This thread is about minibinder designs against the OmpR/PhoB-type domain-containing protein from Blautia.

Target sequence: MKDRRRCFGKMQMEEKQHLLIRKGREVRIGPYEFEVLFYMLEHIGAVVSREEINEALPSRKRDGGRNVDSHIKNLRRRLDMHDVILSVRSVGYRIDEEKFYRKVTGKDF

Starting binder: MKKEEKIVKKLQKELEQASEDEFPDIALKARILFKKFEPHFSEEAQKQLKKLLSKNSGNKEAIEEFLKLFLKELKKLSQ

Folding the sequences together gives this model.
């Protein structure tokens, strides 16, 4: 499997190792939270359903749509992204591009 | 519109020098700027630009095509 690396300002992700770095420091999140975040960033701005998120998790430990809500809650808390990872009633979740950019760079674009 | 055209041209230059892991950052900037001007473009231009953005932010060719069309459409608005 090819290791995918992504950079967004001062945030760096390495998919194979579930490595998340912000401002030069590793940020510890669960393996499922990492996979959810990576998927949502690949589809940034788009609304993704719980089913889509759950099906995108490569790990073997999946627990239907119920676990997706818990992963989102943890991501919001651990990354201070309550205002970035948004709920879309009855549809799913999305990451807002401009709010994400501001969060990871400290700048408006 | 000339300020935004300069920003798009800067993004084109950044893409030429970028490593693969930096393509998503460039795509993110392009997407943010596009959303500010999207309502002013024709329906056909909006459809084409959205199609180029709809997939994988790690795709250099898609980002290149997006920036070229975006710049072309921005220039139309500035006349």
């Amino acid at each position: 499997m090819k290791d995918r690396r992504r950079c967004f300002g001062k945030m760096q992700m390495e998919e194979k190792q579930h490595l998340l770095i912000r401002k030069g420091r590793e940020v510890r999140i669960g393996p499922y939270e990492f996979e959810v975040l990576f998927y949502m960033l690949e589809h940034i701005g788009a609304v993704v359903s719980r089913e889509e998120i759950n099906e995108a998790l490569p790990s073997r430990k999946r627990d239907g749509g119920r676990n997706v809500d818990s992963h989102i809650k943890n991501l919001r808390r651990r990354l201070d992204m309550h205002d970035v990872i948004l709920s879309v009633r009855s549809v799913g979740y999305r990451i807002d591009e401009e709010k994400f950019y501001r969060k990871v760079t400290g700048k408006d674009f | 519109m000339k300020k935004e055209e300069k920003i798009v041209k800067k993004l084109q230059k950044e893409l030429e020098q970028a490593s693969e892991d930096e393509f998503p950052d460039i795509a993110l900037k392009a997407r943010i700027l596009f959303k500010k001007f999207e309502p002013h473009f024709s329906e056909e231009a909006q459809k084409q630009l959205k199609k180029l953005l709809s997939k994988n932010s790690g795709n250099k060719e898609a980002i290149e095509e997006f920036l070229k069309l975006f710049l072309k459409e921005l220039k139309k608005l500035s006349q």

The structures below are computer models, and the verdicts come from predicted interface scores, not from affinities anyone measured.

The first design carried two substitutions in the binder's helix 2, R31K and K36S. It ranked far lower than the template, which stayed as it was. Arg31 had packed on the target's Glu97 and formed a salt bridge with it. Lys31 kept both contacts and added a hydrogen bond to the backbone of target Ile44. Lys36, however, had made a hydrogen bond to the backbone of target Phe109, and Ser36 had no steady contact with the target. The shorter side chain probably contributed to the drop, though the pair was never separated.

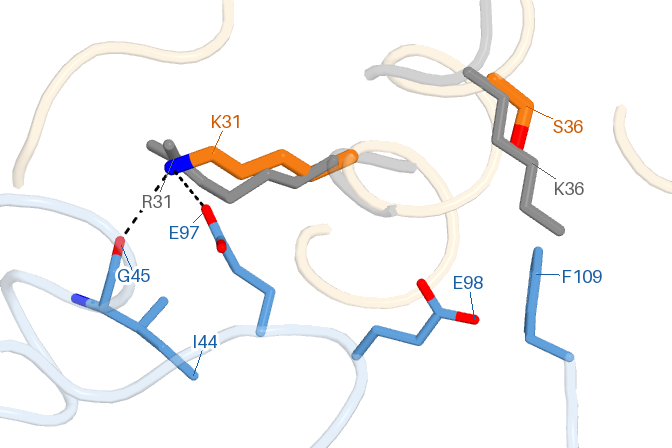
Close-up of R31K and K36S, with the old side chains in gray, the new ones in orange and target residues, including Ile44, Glu97 and Phe109, in blue. Only one of the repeated predictions is pictured each time, with dashes for its possible hydrogen bonds; a bond that most other predictions lack is treated as absent in the text.

I32V, also in helix 2, was tried alone. The design was inferior by the score, so Ile32 was kept. Ile32 had packed on four target residues: Glu97, Glu98, Tyr101 and Phe109. Val32 still reached three of them but lost Tyr101. Valine is smaller than isoleucine, which likely left the aromatic ring less well covered. A new backbone-to-backbone hydrogen bond between binder Asp25 and target Cys7 did not make up the difference.

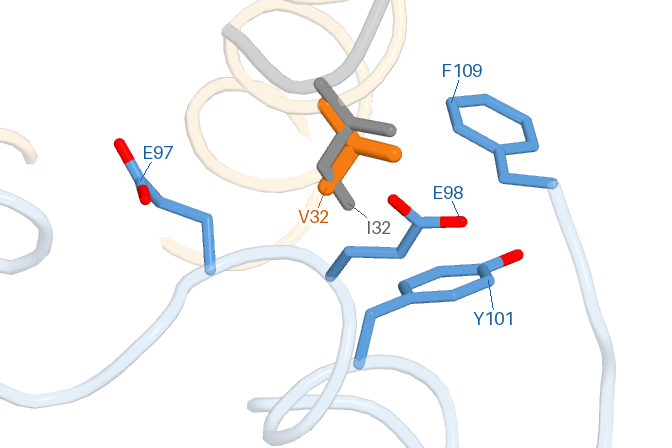
Close-up of I32V beside target residues Glu97, Glu98, Tyr101 and Phe109.

In K35N, a positively charged side chain of helix 2 gave way to a neutral polar one. The score barely moved, and the template was left unchanged. Lys35 had formed a salt bridge with target Glu97, while Asn35 made a hydrogen bond to the same residue. One polar contact seems to have stood in for the other, perhaps because Arg31 was also pairing with Glu97.

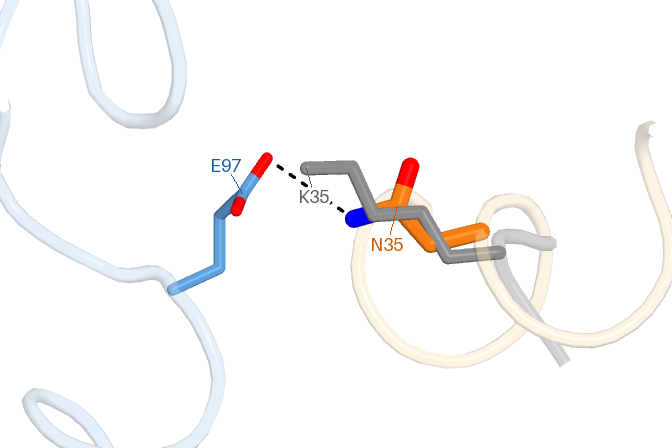
Close-up of K35N and target residue Glu97.

Another design combined D25N with I32R. The modelled interaction became much weaker, and neither substitution was carried forward. Asp25 had packed on target Phe8 and made a hydrogen bond to the backbone of target Gly9, while Ile32 sat among Glu97, Glu98, Tyr101 and Phe109. The model could not place the new interface with confidence, so its contacts cannot be read. A charged arginine may suit the two aromatic rings poorly, even with two glutamates close by, but the design does not show which substitution did the harm.

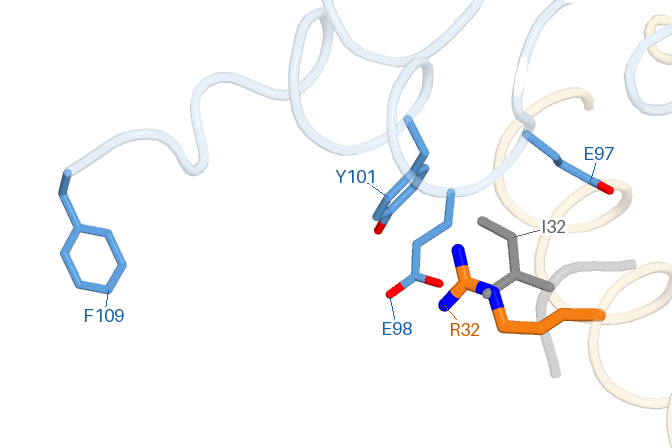
Close-up of I32R with target residues Glu97, Glu98, Tyr101 and Phe109.

I7V and K29N came together, one in helix 1 and the other in helix 2. This design ranked far below the template, which again stood. Ile7 had packed on target Phe109, and Lys29 on target Tyr101 and Phe109. No trustworthy placement came out of the model for the variant. Both substitutions shortened a side chain that had been touching Phe109, which may be the common thread, but their effects cannot be told apart.

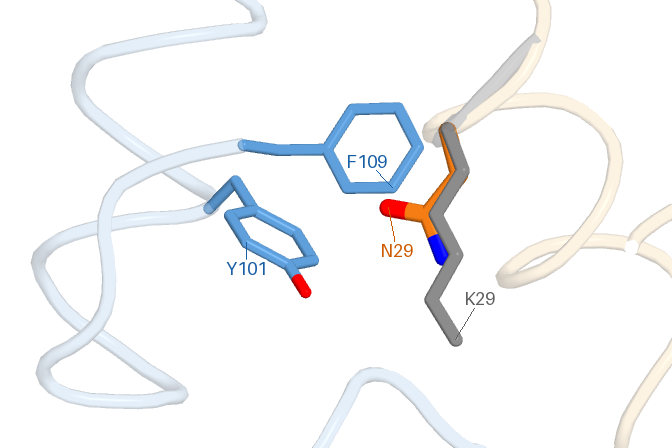
Close-up of K29N, laid onto the earlier design's pose, with target residues Tyr101 and Phe109.

K29M was paired with N56M, the latter in a binder loop. By the score the result was inferior, and both substitutions were dropped. Met29 packed on target Tyr101 and Phe109 just as Lys29 had. Asn56 had only brushed target Arg6 and Glu42, and Met56 held no steady contact. Elsewhere the model gained contacts, including a salt bridge between binder Lys36 and target Glu98. The contacts therefore do not explain the lower rank.

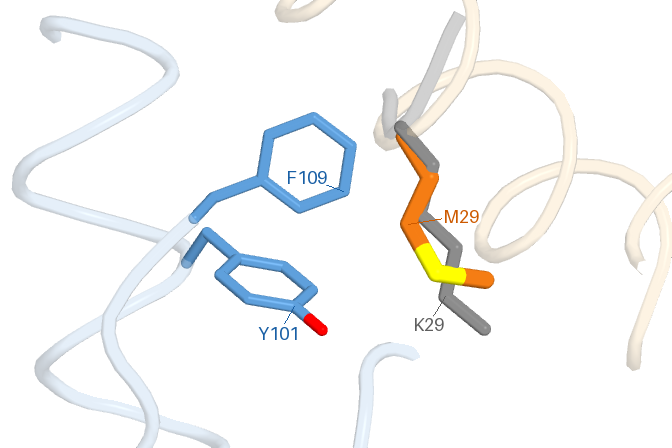
Close-up of K29M against target residues Tyr101 and Phe109.

Two more helix 2 positions changed in D21P plus L28Q. The predicted interaction weakened greatly, and the template was retained. Asp21 had packed on target Arg5 and Cys7 and shared a backbone-to-backbone hydrogen bond with Cys7. Leu28 had packed on target Glu97, Phe100 and Tyr101. The variant's pose was too uncertain to interpret. Proline has no backbone NH to offer, and glutamine is more polar than leucine beside aromatic rings, so either could plausibly have hurt.

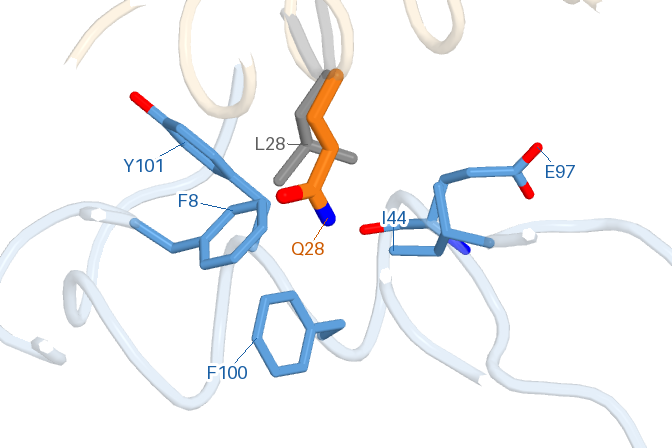
Close-up of L28Q, laid onto the earlier design's pose, near target residues Phe8, Ile44, Glu97, Phe100 and Tyr101.

E20Y and I32F each put an aromatic side chain into helix 2. This design ranked far lower, and the template did not change. Glu20 had made no steady target contact, whereas Ile32 packed on Glu97, Glu98, Tyr101 and Phe109 of the target. The new pose was not reliable enough to show what replaced those contacts. Phenylalanine is bulkier than isoleucine and may not have fitted, but Tyr20 cannot be ruled out as the cause.

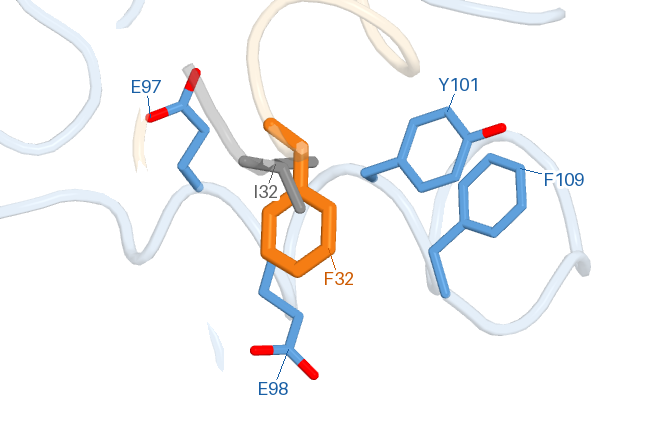
Close-up of I32F with target residues Glu97, Glu98, Tyr101 and Phe109.

E20R and D25L were introduced together. The design was superior by the score, and both substitutions entered the template. Asp25 had packed on target Phe8 and hydrogen-bonded to the backbone of Gly9. Leu25 gave up that hydrogen bond and packed on both Phe8 and Tyr101. A nonpolar side chain is a natural partner for two aromatic ones, which may account for the gain. Arg20 came close to target Lys2, a residue of like charge, so it had no obvious benefit, though its share was not isolated.

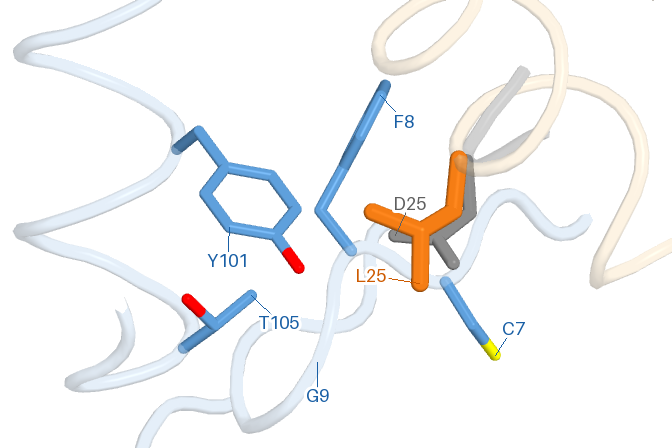
Close-up of D25L among target residues Cys7, Phe8, Gly9, Tyr101 and Thr105.

L25M then changed the same position by itself. It ranked higher again, and Met25 replaced Leu25 in the template. The listed contacts were the same, with packing on target Phe8 and Tyr101. The one recorded difference was that binder Arg20 no longer sat close to target Lys2. Relief of that repulsion might have helped, but the contacts give no firm reason for the preference.

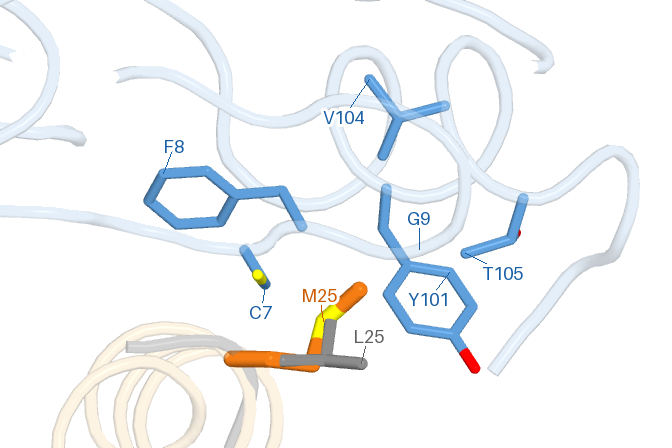
Close-up of L25M with surrounding target residues, among them Phe8, Tyr101, Val104 and Thr105.

I32V was now tested on the updated template. The modelled interaction got weaker, and Ile32 stayed. As before, Val32 kept its packing on target Glu97, Glu98 and Phe109 but lost Tyr101. Binder Leu33 gained packing on Phe109, while binder Lys35 came close to target Arg94, which carries the same charge. The smaller side chain again looks like the likeliest cause.

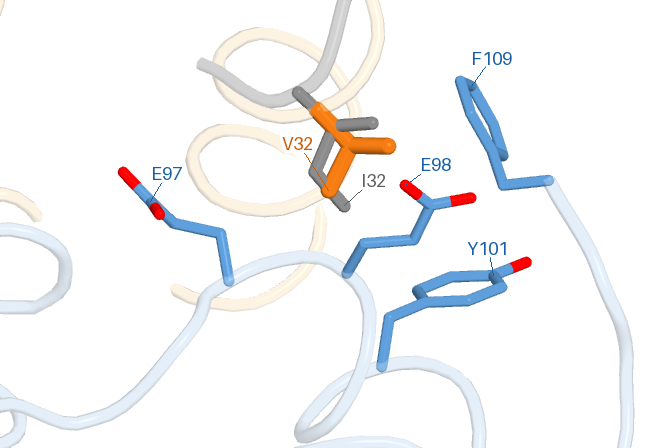
Close-up of I32V, on the updated template, beside target residues Glu97, Glu98, Tyr101 and Phe109.

The next design joined D21S in helix 2 to S57Y in a loop. It scored about level with the template, and neither substitution was adopted. Ser21 kept the backbone-to-backbone hydrogen bond with target Cys7 and the packing on Arg5, but not the packing on Cys7. Ser57 had made only faint contact with target Arg6, whereas Tyr57 packed on Arg6, Phe8, Leu41 and Glu42. A gain in the loop may have offset a loss at position 21, but the pair cannot confirm that.

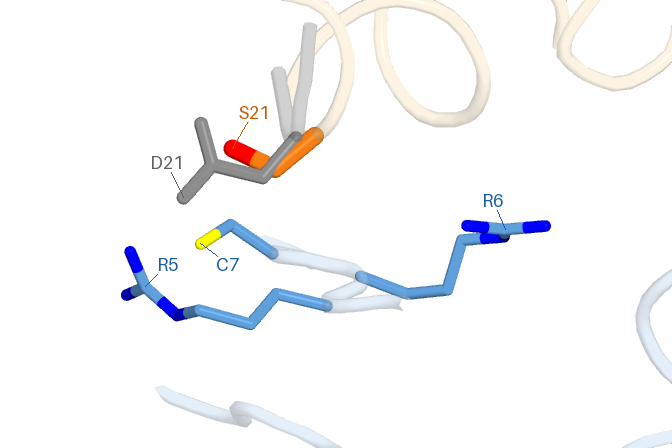
Close-up of D21S near target residues Arg5, Arg6 and Cys7.

S54K in the loop was combined with A62L in helix 4. This design was superior by the score, and both became part of the template. Neither residue had a steady target contact before or after. The changes appeared next door: binder Asn56 now packed on target Glu42 and shared a backbone-to-backbone hydrogen bond with it, and the backbone of Ser57 hydrogen-bonded to target Arg6. The effect was presumably indirect, and which substitution mattered is unknown.

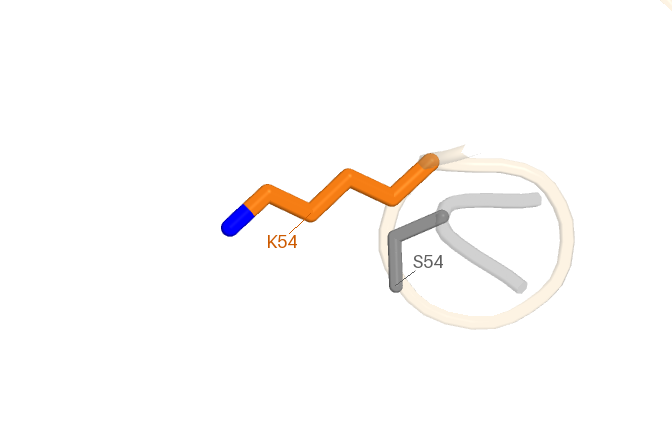
Close-up of S54K, where no target residue lies close enough to be drawn.

D21F and R31F replaced two charged residues of helix 2 with aromatic ones. The result ranked far lower, leaving the template intact. In that template, Asp21 had a salt bridge with target Arg5 as well as its contacts with Cys7. Arg31 had a salt bridge with target Glu97, packed on Ile44 and hydrogen-bonded to its backbone. The variant had no dependable pose. Phenylalanine cannot form either salt bridge, which probably explains at least part of the loss.

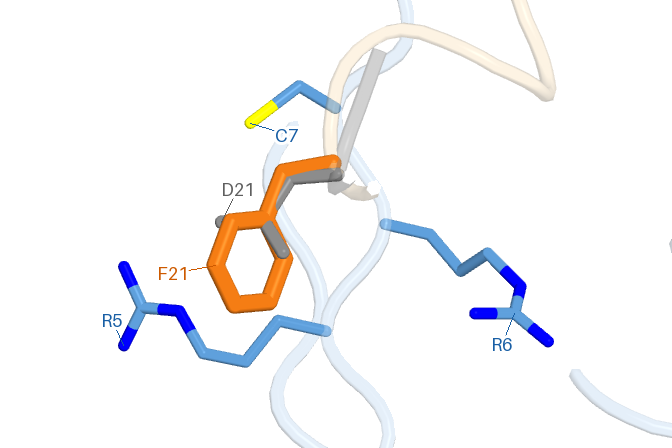
Close-up of D21F, laid onto the earlier design's pose, with target residues Arg5, Arg6 and Cys7.

S57Y was then tried alone. It was inferior by the score, and Ser57 was kept. Tyr57 packed on target Glu42, but the backbone hydrogen bond from Ser57 to Arg6 disappeared, as did both of Asn56's contacts with Glu42. The larger side chain seems to have cost this loop more than it brought.

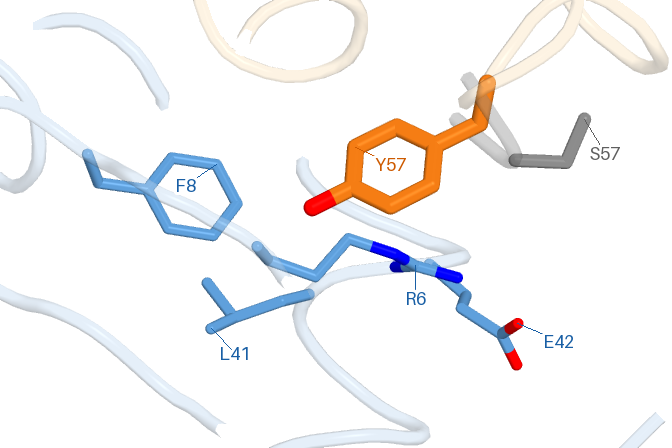
Close-up of S57Y around target residues Arg6, Phe8, Leu41 and Glu42.

D21S and I32V were put together in one design. Its modelled interaction was far weaker, and the template stood. Ser21 lost the salt bridge with target Arg5 but kept the backbone-to-backbone bond with Cys7 and gained a backbone hydrogen bond to target Asp3. Val32 once more lost Tyr101. The loop contacts of Asn56 and Ser57 vanished too. Losing a charge pair and some nonpolar bulk fits the drop, but the shares cannot be divided.

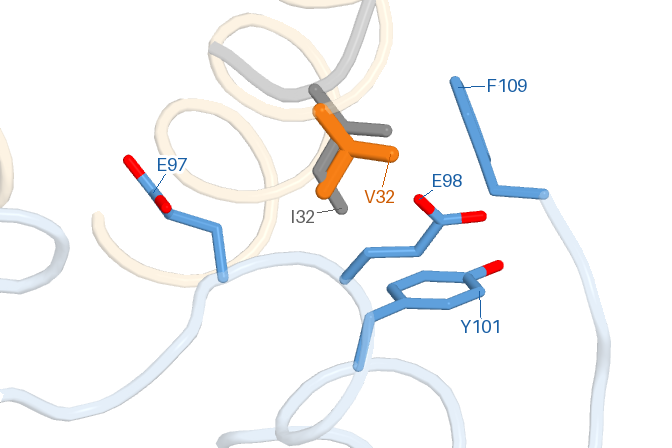
Close-up of I32V, from the design that also carried D21S, with target residues Glu97, Glu98, Tyr101 and Phe109.

D21E and M25F were also combined. The score was about the same, so the template kept Asp21 and Met25. Glu21 packed on target Arg5, Arg6 and Cys7 and held the backbone bond to Cys7, but the salt bridge with Arg5 was gone. Phe25 packed on Gly9 and Thr105 in addition to Phe8 and Tyr101. Wider packing may have balanced the lost charge pair.

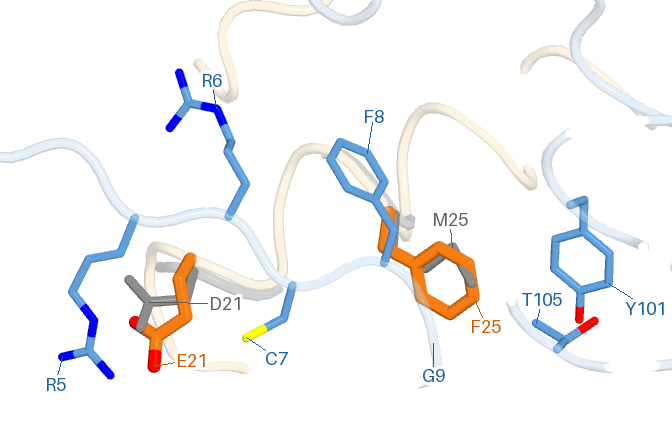
Close-up of D21E and M25F with nearby target residues, including Arg5, Cys7, Phe8, Tyr101 and Thr105.

The best design overall therefore carried E20R, D25M, S54K and A62L, and it ranked far higher than the starting binder.

Final binder: MKKEEKIVKKLQKELEQASRDEFPMIALKARILFKKFEPHFSEEAQKQLKKLLKKNSGNKELIEEFLKLFLKELKKLSQ

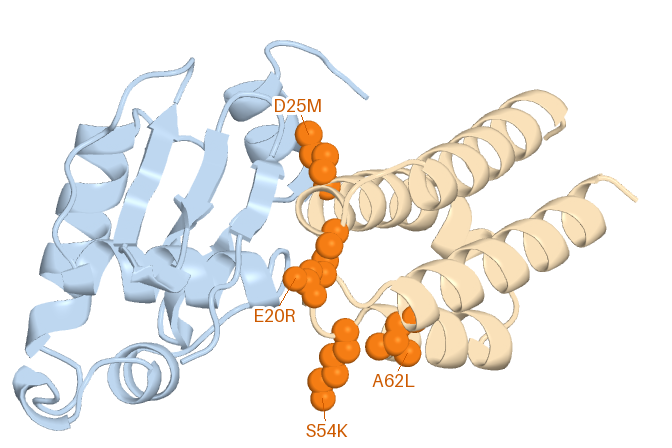
The whole final complex, with the target in pale blue, the binder in pale orange and the side chains that differ from the start as orange spheres.

For this target, the predictions favor a binder whose helix 2 carries most of the interface. Position 32 wants isoleucine: valine alone lost ground twice, and arginine and phenylalanine fell much further, though each came with a partner. Position 25, facing target Phe8 and Tyr101, favors a nonpolar side chain. Methionine beat leucine directly, and phenylalanine held level alongside D21E. Leu28 also packs on aromatic residues, and its one polar replacement came in a design that failed badly.

Around these sit the charges. Arg31 and Lys35 face target Glu97, although asparagine served about as well at 35. Asp21 pairs with target Arg5. Serine and glutamate there gave mixed or level results in pairs, while proline and phenylalanine appeared only in designs that ranked far lower. Lys29 and Lys36 look worth keeping near Phe109, but they were only ever changed alongside something else. In the loop, a small Ser57 is the safer choice, since tyrosine was inferior when tested alone on the later template. The things to avoid are trimming Ile32 and crowding that loop; removing the charges at 21 and 31 together also looks risky.